Biochemist: How does a small protein grip a surface of flexible methionines and valines, interspersed with polar and charged groups? That is the problem posed by this site on the nascent polypeptide-associated complex protein from Nitrososphaerota.

The target, possibly one domain of the protein: MMYPGNRNYRRMAGRMGMDMKEIPEVTEVVIRTADRELVITKPVVNEVESKENTTFVVVADGYEEREVEKPQFSEDDVDIVCLKTGVDRDRAVAALTECEGEVATAIVRLASG

The starting minibinder: PPPPLGEMSREELEALLDSLLEELERMARELPDDEEGRRALRALMRYYFIVMSVRRAVVRRSQ

Predicted structure:
Amino acid sequence: MMYPGNRNYRRMAGRMGMDMKEIPEVTEVVIRTADRELVITKPVVNEVESKENTTFVVVADGYEEREVEKPQFSEDDVDIVCLKTGVDRDRAVAALTECEGEVATAIVRLASG
Amino acid sequence: PPPPLGEMSREELEALLDSLLEELERMARELPDDEEGRRALRALMRYYFIVMSVRRAVVRRSQ
Repeated sequence: MMYPGNRNYRRMAGRMGMDMKEIPEVTEVVIRTADRELVITKPVVNEVESKENTTFVVVADGYEEREVEKPQFSEDDVDIVCLKTGVDRDRAVAALTECEGEVATAIVRLASG
Repeated sequence: PPPPLGEMSREELEALLDSLLEELERMARELPDDEEGRRALRALMRYYFIVMSVRRAVVRRSQ
């Protein structure tokens, strides 16, 4: 059954200086932290706007968790590869990614080919 | 008293949520127009929107 108090909702929101709306057709919500993702499928998502903030209310049956793979090299590693090989940063990053962050291996690969 | 949530029919849950929304609306109308009343109103608004969000999810799953 539909919620019968839709008009009361609008009055309440107006008095509070807040606005709530449903975000339709959301297929998933992903909450990404430093080392994992929480994946929420088939959520109902409502957005509440106010002068202070935006709030999202997510209602679902549960979530799935998966790990986020961390970068295996730093900006300094990229700089070293660029300096030693003369390649641009995009090429240095690609080589380091292929070599799982092994700076020496990336340098050798780029130098030989 | 209403049964535990896991034992309620969808229609019973919808009625409970509607009753909660109506009670929250009444409480909001009765709050004084002063600084403490405005703080209480903001807290009440957070609960109201959470209950409304749950209500919308219950209706959505009735399909």

Structural biologist: Every structure and every verdict on binding here is computed, not measured. Each mutant is compared with the parent, meaning the best design so far.

Biochemist: Is Leu21Ile, in the binder's first helix, harmful or helpful?

Structural biologist: The starting binder can't be placed reliably, so Leu21's partners are unknown. Neither, apparently: predicted binding is about the same, and the parent stays. The mutant's placement is also uncertain.

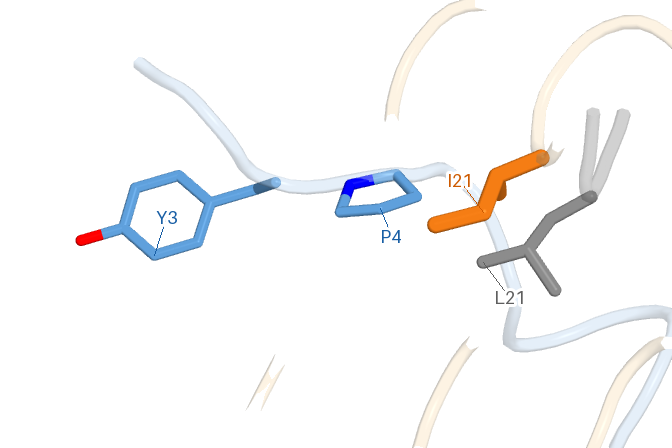
Leu21Ile with target Tyr3 and Pro4; close-ups show the old side chain gray, the new one orange and target residues blue. These views use one predicted model apiece and draw its polar contacts as dashes; some don't hold up in repeat predictions, and the text doesn't count them.

Biochemist: Is binding gained or reduced with Phe49Tyr + Ala57Leu, in the second helix?

Structural biologist: Again the old contacts are unknown. Predicted binding is reduced, so both are dropped. Without a trustworthy pose, I can't say why.

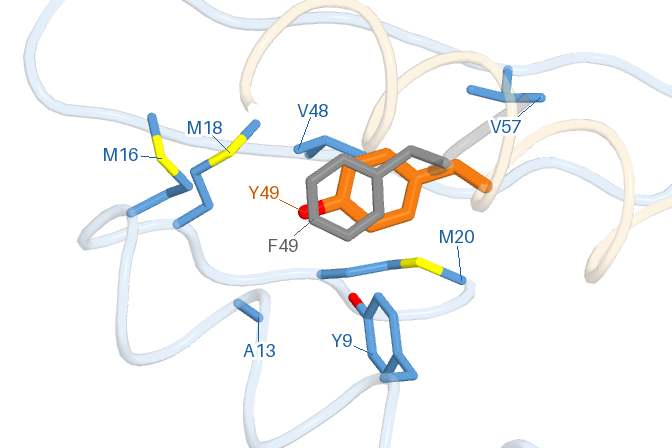
Phe49Tyr with target residues including Tyr9, Met18 and Met20.

Biochemist: I'm deciding whether to order Ala28Glu, in the first helix. Does it bind better or worse?

Structural biologist: Ala28 has no assignable partners. Far better, by prediction, and this becomes the parent. The binder now has a credible pose, with Glu28 lying against target Met12 and forming a salt bridge to Arg15. That charge pairing probably helps fix the helix in place.

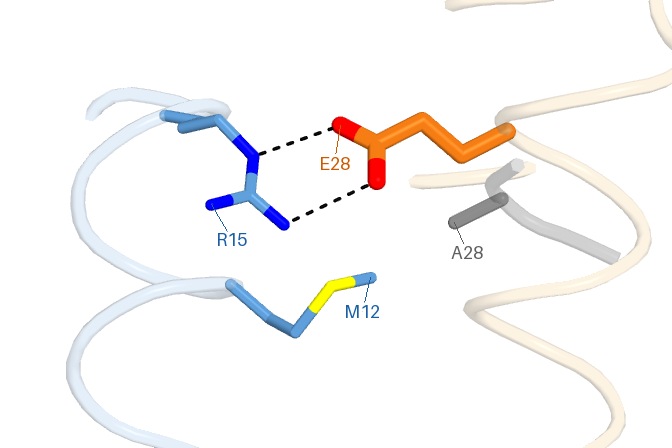
Ala28Glu with target Met12 and Arg15, the old binder laid onto the new pose.

Biochemist: True or false: Leu41Met + Arg56Gln, in the second helix, would favor binding.

Structural biologist: Leu41 touches target Met16, and Arg56 hydrogen-bonds to target Asn46. True, in the model, and both carry forward. Met41 keeps the same partner, while Gln56 bonds to target Glu22 and Asn46 and meets its Met1 and Val44. An amide, both donor and acceptor, may fit well here, though neither replacement is tested alone.

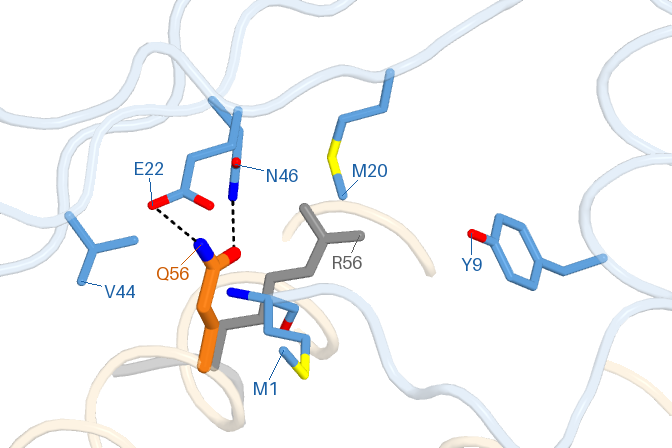
Arg56Gln with target Met1, Glu22, Val44 and Asn46.

Biochemist: Is Arg46Met + Ser53Thr + Ala57Phe harmful or helpful?

Structural biologist: All lie in the second helix. Arg46 touches target Met18 and pairs with its Glu52; Ser53 bonds to target Asn46 and touches its Val57; Ala57 meets target Val44 and Val59. Helpful, the prediction says, making this the parent. Met46 trades the salt bridge for target Val48 and Thr55. Thr53 keeps serine's contacts and adds target Val44 and Val59, while Phe57 extends to target Ala60 and Asp61. Together they probably cover the nonpolar strands more fully.

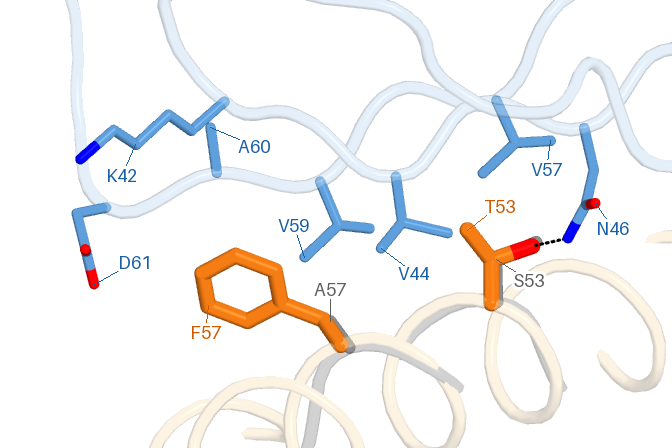
Ser53Thr + Ala57Phe with target Val44, Asn46, Val57, Val59 and Asp61.

Biochemist: Is binding gained or reduced with Met45Leu + Phe49Ala?

Structural biologist: Midway along the second helix, Met45 nestles among target Tyr9, Met12, Ala13, Met16 and Met18; Phe49 covers target Tyr9, Met18, Met20 and Val48. Neither: predicted binding is essentially unchanged, and the parent stays. Leu45 keeps methionine's partners and adds a backbone hydrogen bond with target Tyr9, but Ala49 retains only target Met20. New contacts may offset the missing ring.

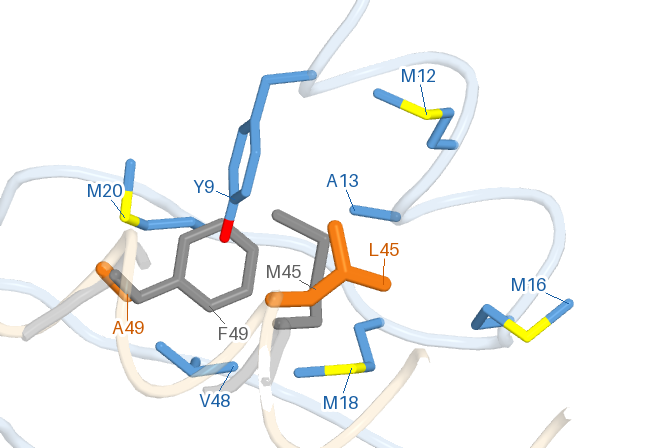
Met45Leu + Phe49Ala with target Tyr9, Met12, Met16, Met18 and Met20.

Biochemist: Suppose I order Phe49Tyr + Thr53Ile. Better or worse than the parent?

Structural biologist: Phe49 occupies that nonpolar patch, and Thr53 bonds to target Asn46 among the valines. Far worse; predicted binding drops sharply. Tyr49 keeps the ring's contacts and bonds to the backbone of target Met18, while Ile53 touches target Asn46 with no hydroxyl to offer. Losing that bond may be costly, but Tyr49 also appears in an earlier weakened mutant and could share the blame.

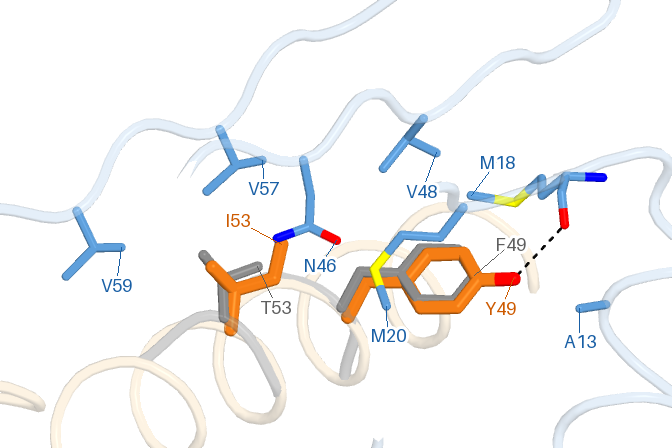
Phe49Tyr + Thr53Ile with target Met18, Met20, Asn46 and Val57.

Biochemist: True or false: Met52Val + Thr53Phe + Gln56Leu would favor binding.

Structural biologist: Met52, in the second helix, rests on target Tyr9 and Met20; Thr53 and Gln56 both bond to target Asn46. False; it is predicted to disfavor binding strongly. Those bonds vanish. Val52 meets target Pro4, Phe53 meets target Tyr3, Pro4 and Asn46, and Leu56 just grazes target Met2. Lost polar partners and added bulk plausibly disturb the fit.

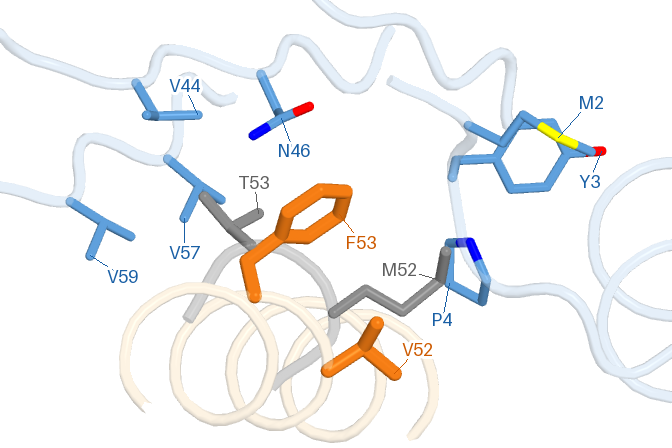
Met52Val + Thr53Phe with target Tyr3, Pro4 and Asn46.

Biochemist: Is Glu14Leu + Gln56Met harmful or helpful?

Structural biologist: Glu14, in the first helix, lies against target Tyr3 and shares a backbone hydrogen bond with it; Gln56 bonds to target Asn46. Very harmful, according to the prediction. Leu14 finds no lasting partner, and binder Leu17 and Asp18 also release that tyrosine. Met56 touches target Glu22, Val44 and Asn46 without hydrogen bonding. Either loss could explain the drop.

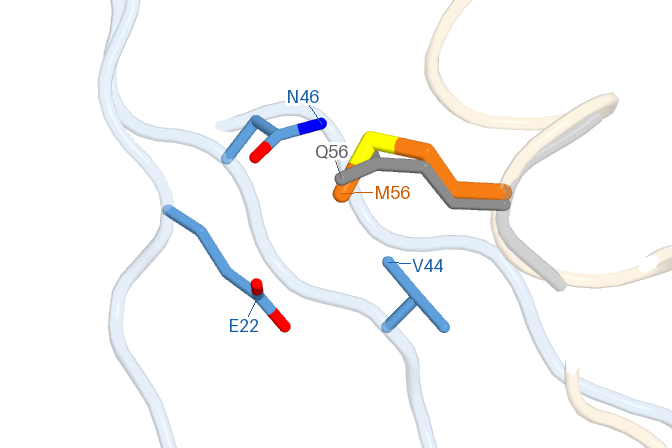
Gln56Met with target Glu22, Val44 and Asn46.

Biochemist: Is binding gained or reduced with Leu20Ile + Phe49Ala + Met52Leu?

Structural biologist: Leu20, in the first helix, makes no persistent contact; Phe49 and Met52 share target Tyr9 and Met20. Neither; computed binding is about level. Ile20 stays unengaged, Ala49 only brushes the patch, and Leu52 keeps target Met20. Binder Leu24 now reaches target Tyr9, perhaps compensating.

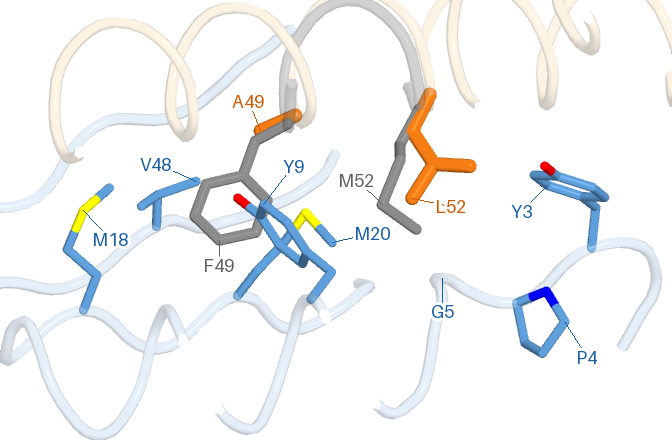
Phe49Ala + Met52Leu with target Tyr9, Met18, Met20 and Val48.

Biochemist: I'm considering ordering Glu22Arg + Phe49Ala + Met52Leu. Better or worse?

Structural biologist: Glu22, in the first helix, has no regular partner, and the other two sit as before. Neither; expected binding is about the same. Arg22 also stays free, while Ala49 and Leu52 behave as in the previous mutant. The ring seems dispensable in these combinations, despite its broad contact.

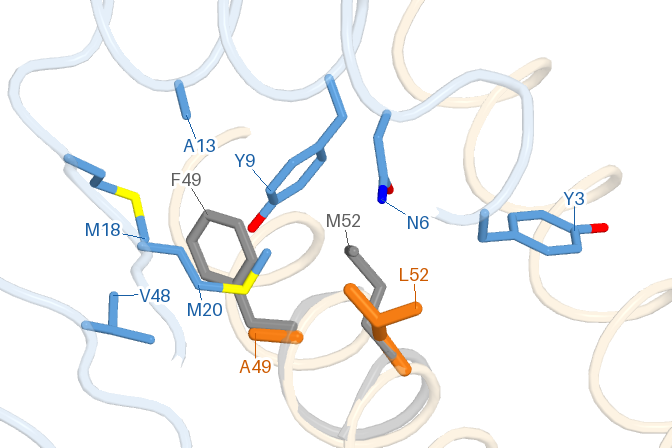
Phe49Ala + Met52Leu with target Tyr9, Ala13, Met20 and Val48.

Biochemist: True or false: Met45Leu alone would favor binding.

Structural biologist: Met45 spans the target's helix and neighboring Met18. False; predicted binding is essentially unaffected. Leu45 holds target Ala13, Met16 and Met18 but misses its Tyr9 and Met12. Leucine probably supplies enough nonpolar bulk to substitute.

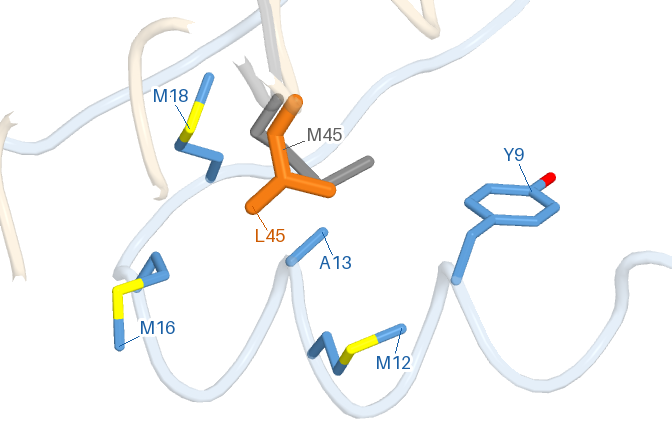
Met45Leu with target Tyr9, Met12, Ala13, Met16 and Met18.

Biochemist: Is Arg29Ala + Met45Leu harmful or helpful?

Structural biologist: Arg29, in the first helix, has no stable hold on the target, and Met45 sits in its usual cluster. Neither, apparently, in the model. Ala29 is equally detached and Leu45 packs as it does alone, suggesting the arginine contributes little.

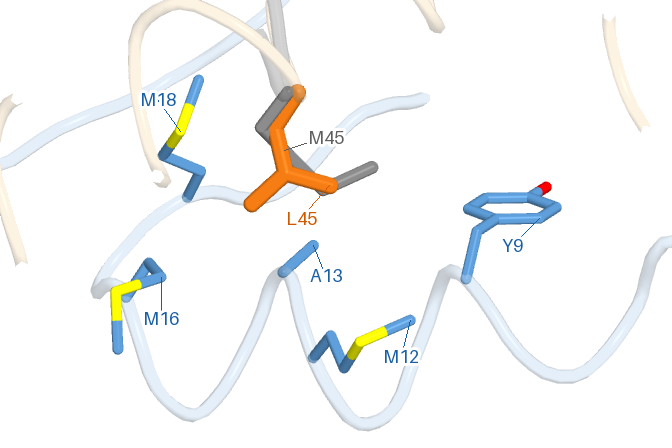
Met45Leu with target residues including Ala13, Met16 and Met18.

Biochemist: Is binding gained or reduced with Met41Ile + Met45Ala?

Structural biologist: Both methionines touch target Met16, with Met45 reaching across the cluster. Reduced, by prediction. Ile41 keeps its partner, but Ala45 reaches only target Met18, and binder Glu28 loses its packing against target Met12 and Arg15. Since leucine is tolerated at 45, alanine is probably too small, though Ile41 may contribute.

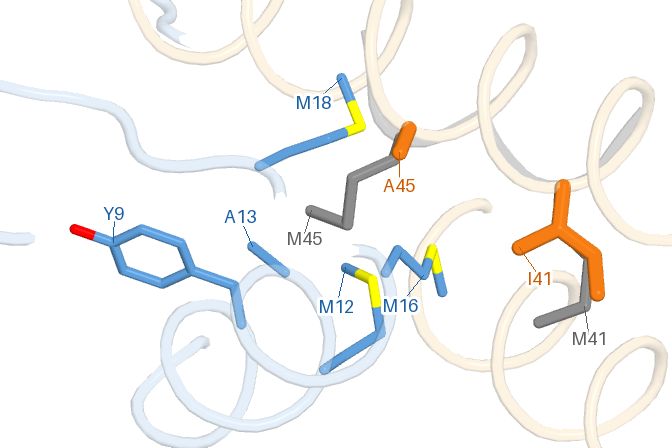
Met41Ile + Met45Ala with target Met12, Met16 and Met18.

Biochemist: If I order Met45Leu + Val58Ala, should I expect better or worse?

Structural biologist: Met45 fills the cluster, whereas Val58, late in the second helix, has no consistent partner. Neither; predicted binding is about the same. Leu45 again meets target Ala13, Met16 and Met18, and Ala58 stays uninvolved, so the trimming presumably costs little.

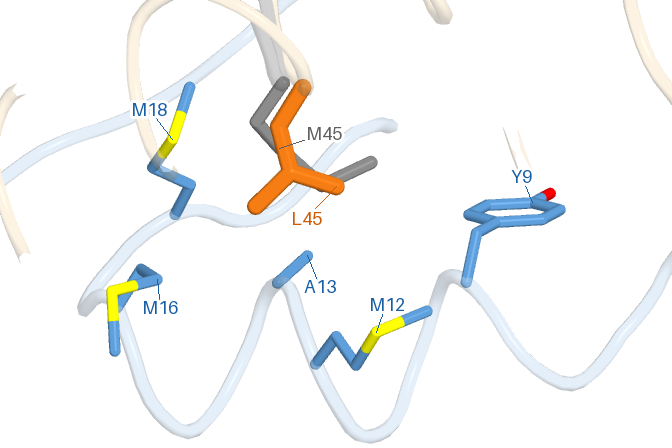
Met45Leu with target residues including Met12, Ala13 and Met16.

Biochemist: True or false: Arg55Tyr would favor binding.

Structural biologist: Arg55, in the second helix, leans on target Tyr3. False; modelled binding hardly changes, and the parent stays. Tyr55 leans on the same ring, suggesting this contact doesn't need a charge.

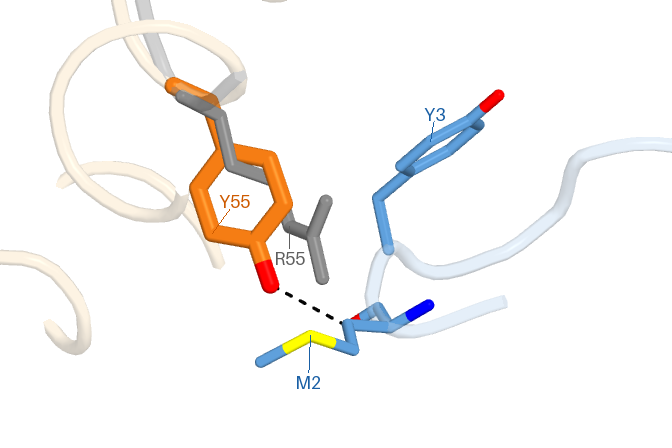
Arg55Tyr with target Met2 and Tyr3.

Biochemist: Which design is best overall?

Structural biologist: The one carrying Ala28Glu + Leu41Met + Arg46Met + Ser53Thr + Arg56Gln + Ala57Phe. It has a confidently modelled interface and is predicted to bind far better than the start.

Its sequence: PPPPLGEMSREELEALLDSLLEELERMERELPDDEEGRRAMRALMMYYFIVMTVRQFVVRRSQ

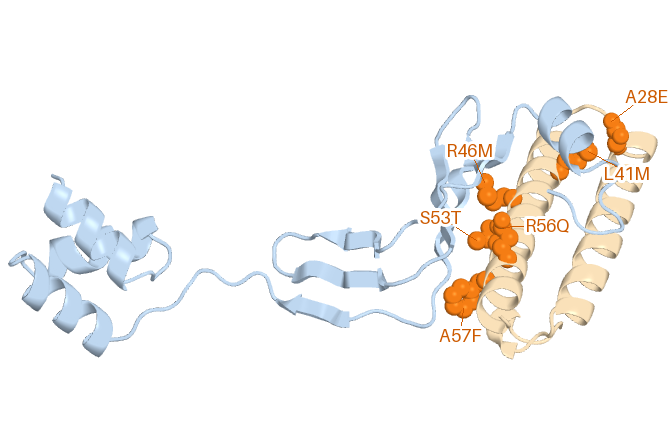
The final complex, with the target pale blue, the binder pale orange and side chains that differ from the start as orange spheres.

Biochemist: So what does this target want from a binder?

Structural biologist: The predictions favor glutamate at binder position 28, which in the final model pairs with target Arg11 and Arg15. It is the only gain traced to a single replacement. They favor methionine or leucine at 45 for the methionine-rich cluster and, as a group, Met46, Thr53 and Phe57 over the target's strands. Amid that packing, they favor hydrogen bonds from binder Thr53 and Gln56 to target Asn46, with binder Glu14 and Asp18 holding target Tyr3.

Binder positions 49 and 55 appear more forgiving, accepting alanine and tyrosine respectively. Avoid purely nonpolar replacements at 14, 53 and 56, alanine at 45 and tyrosine at 49, remembering that each of those predicted penalties comes from combined replacements.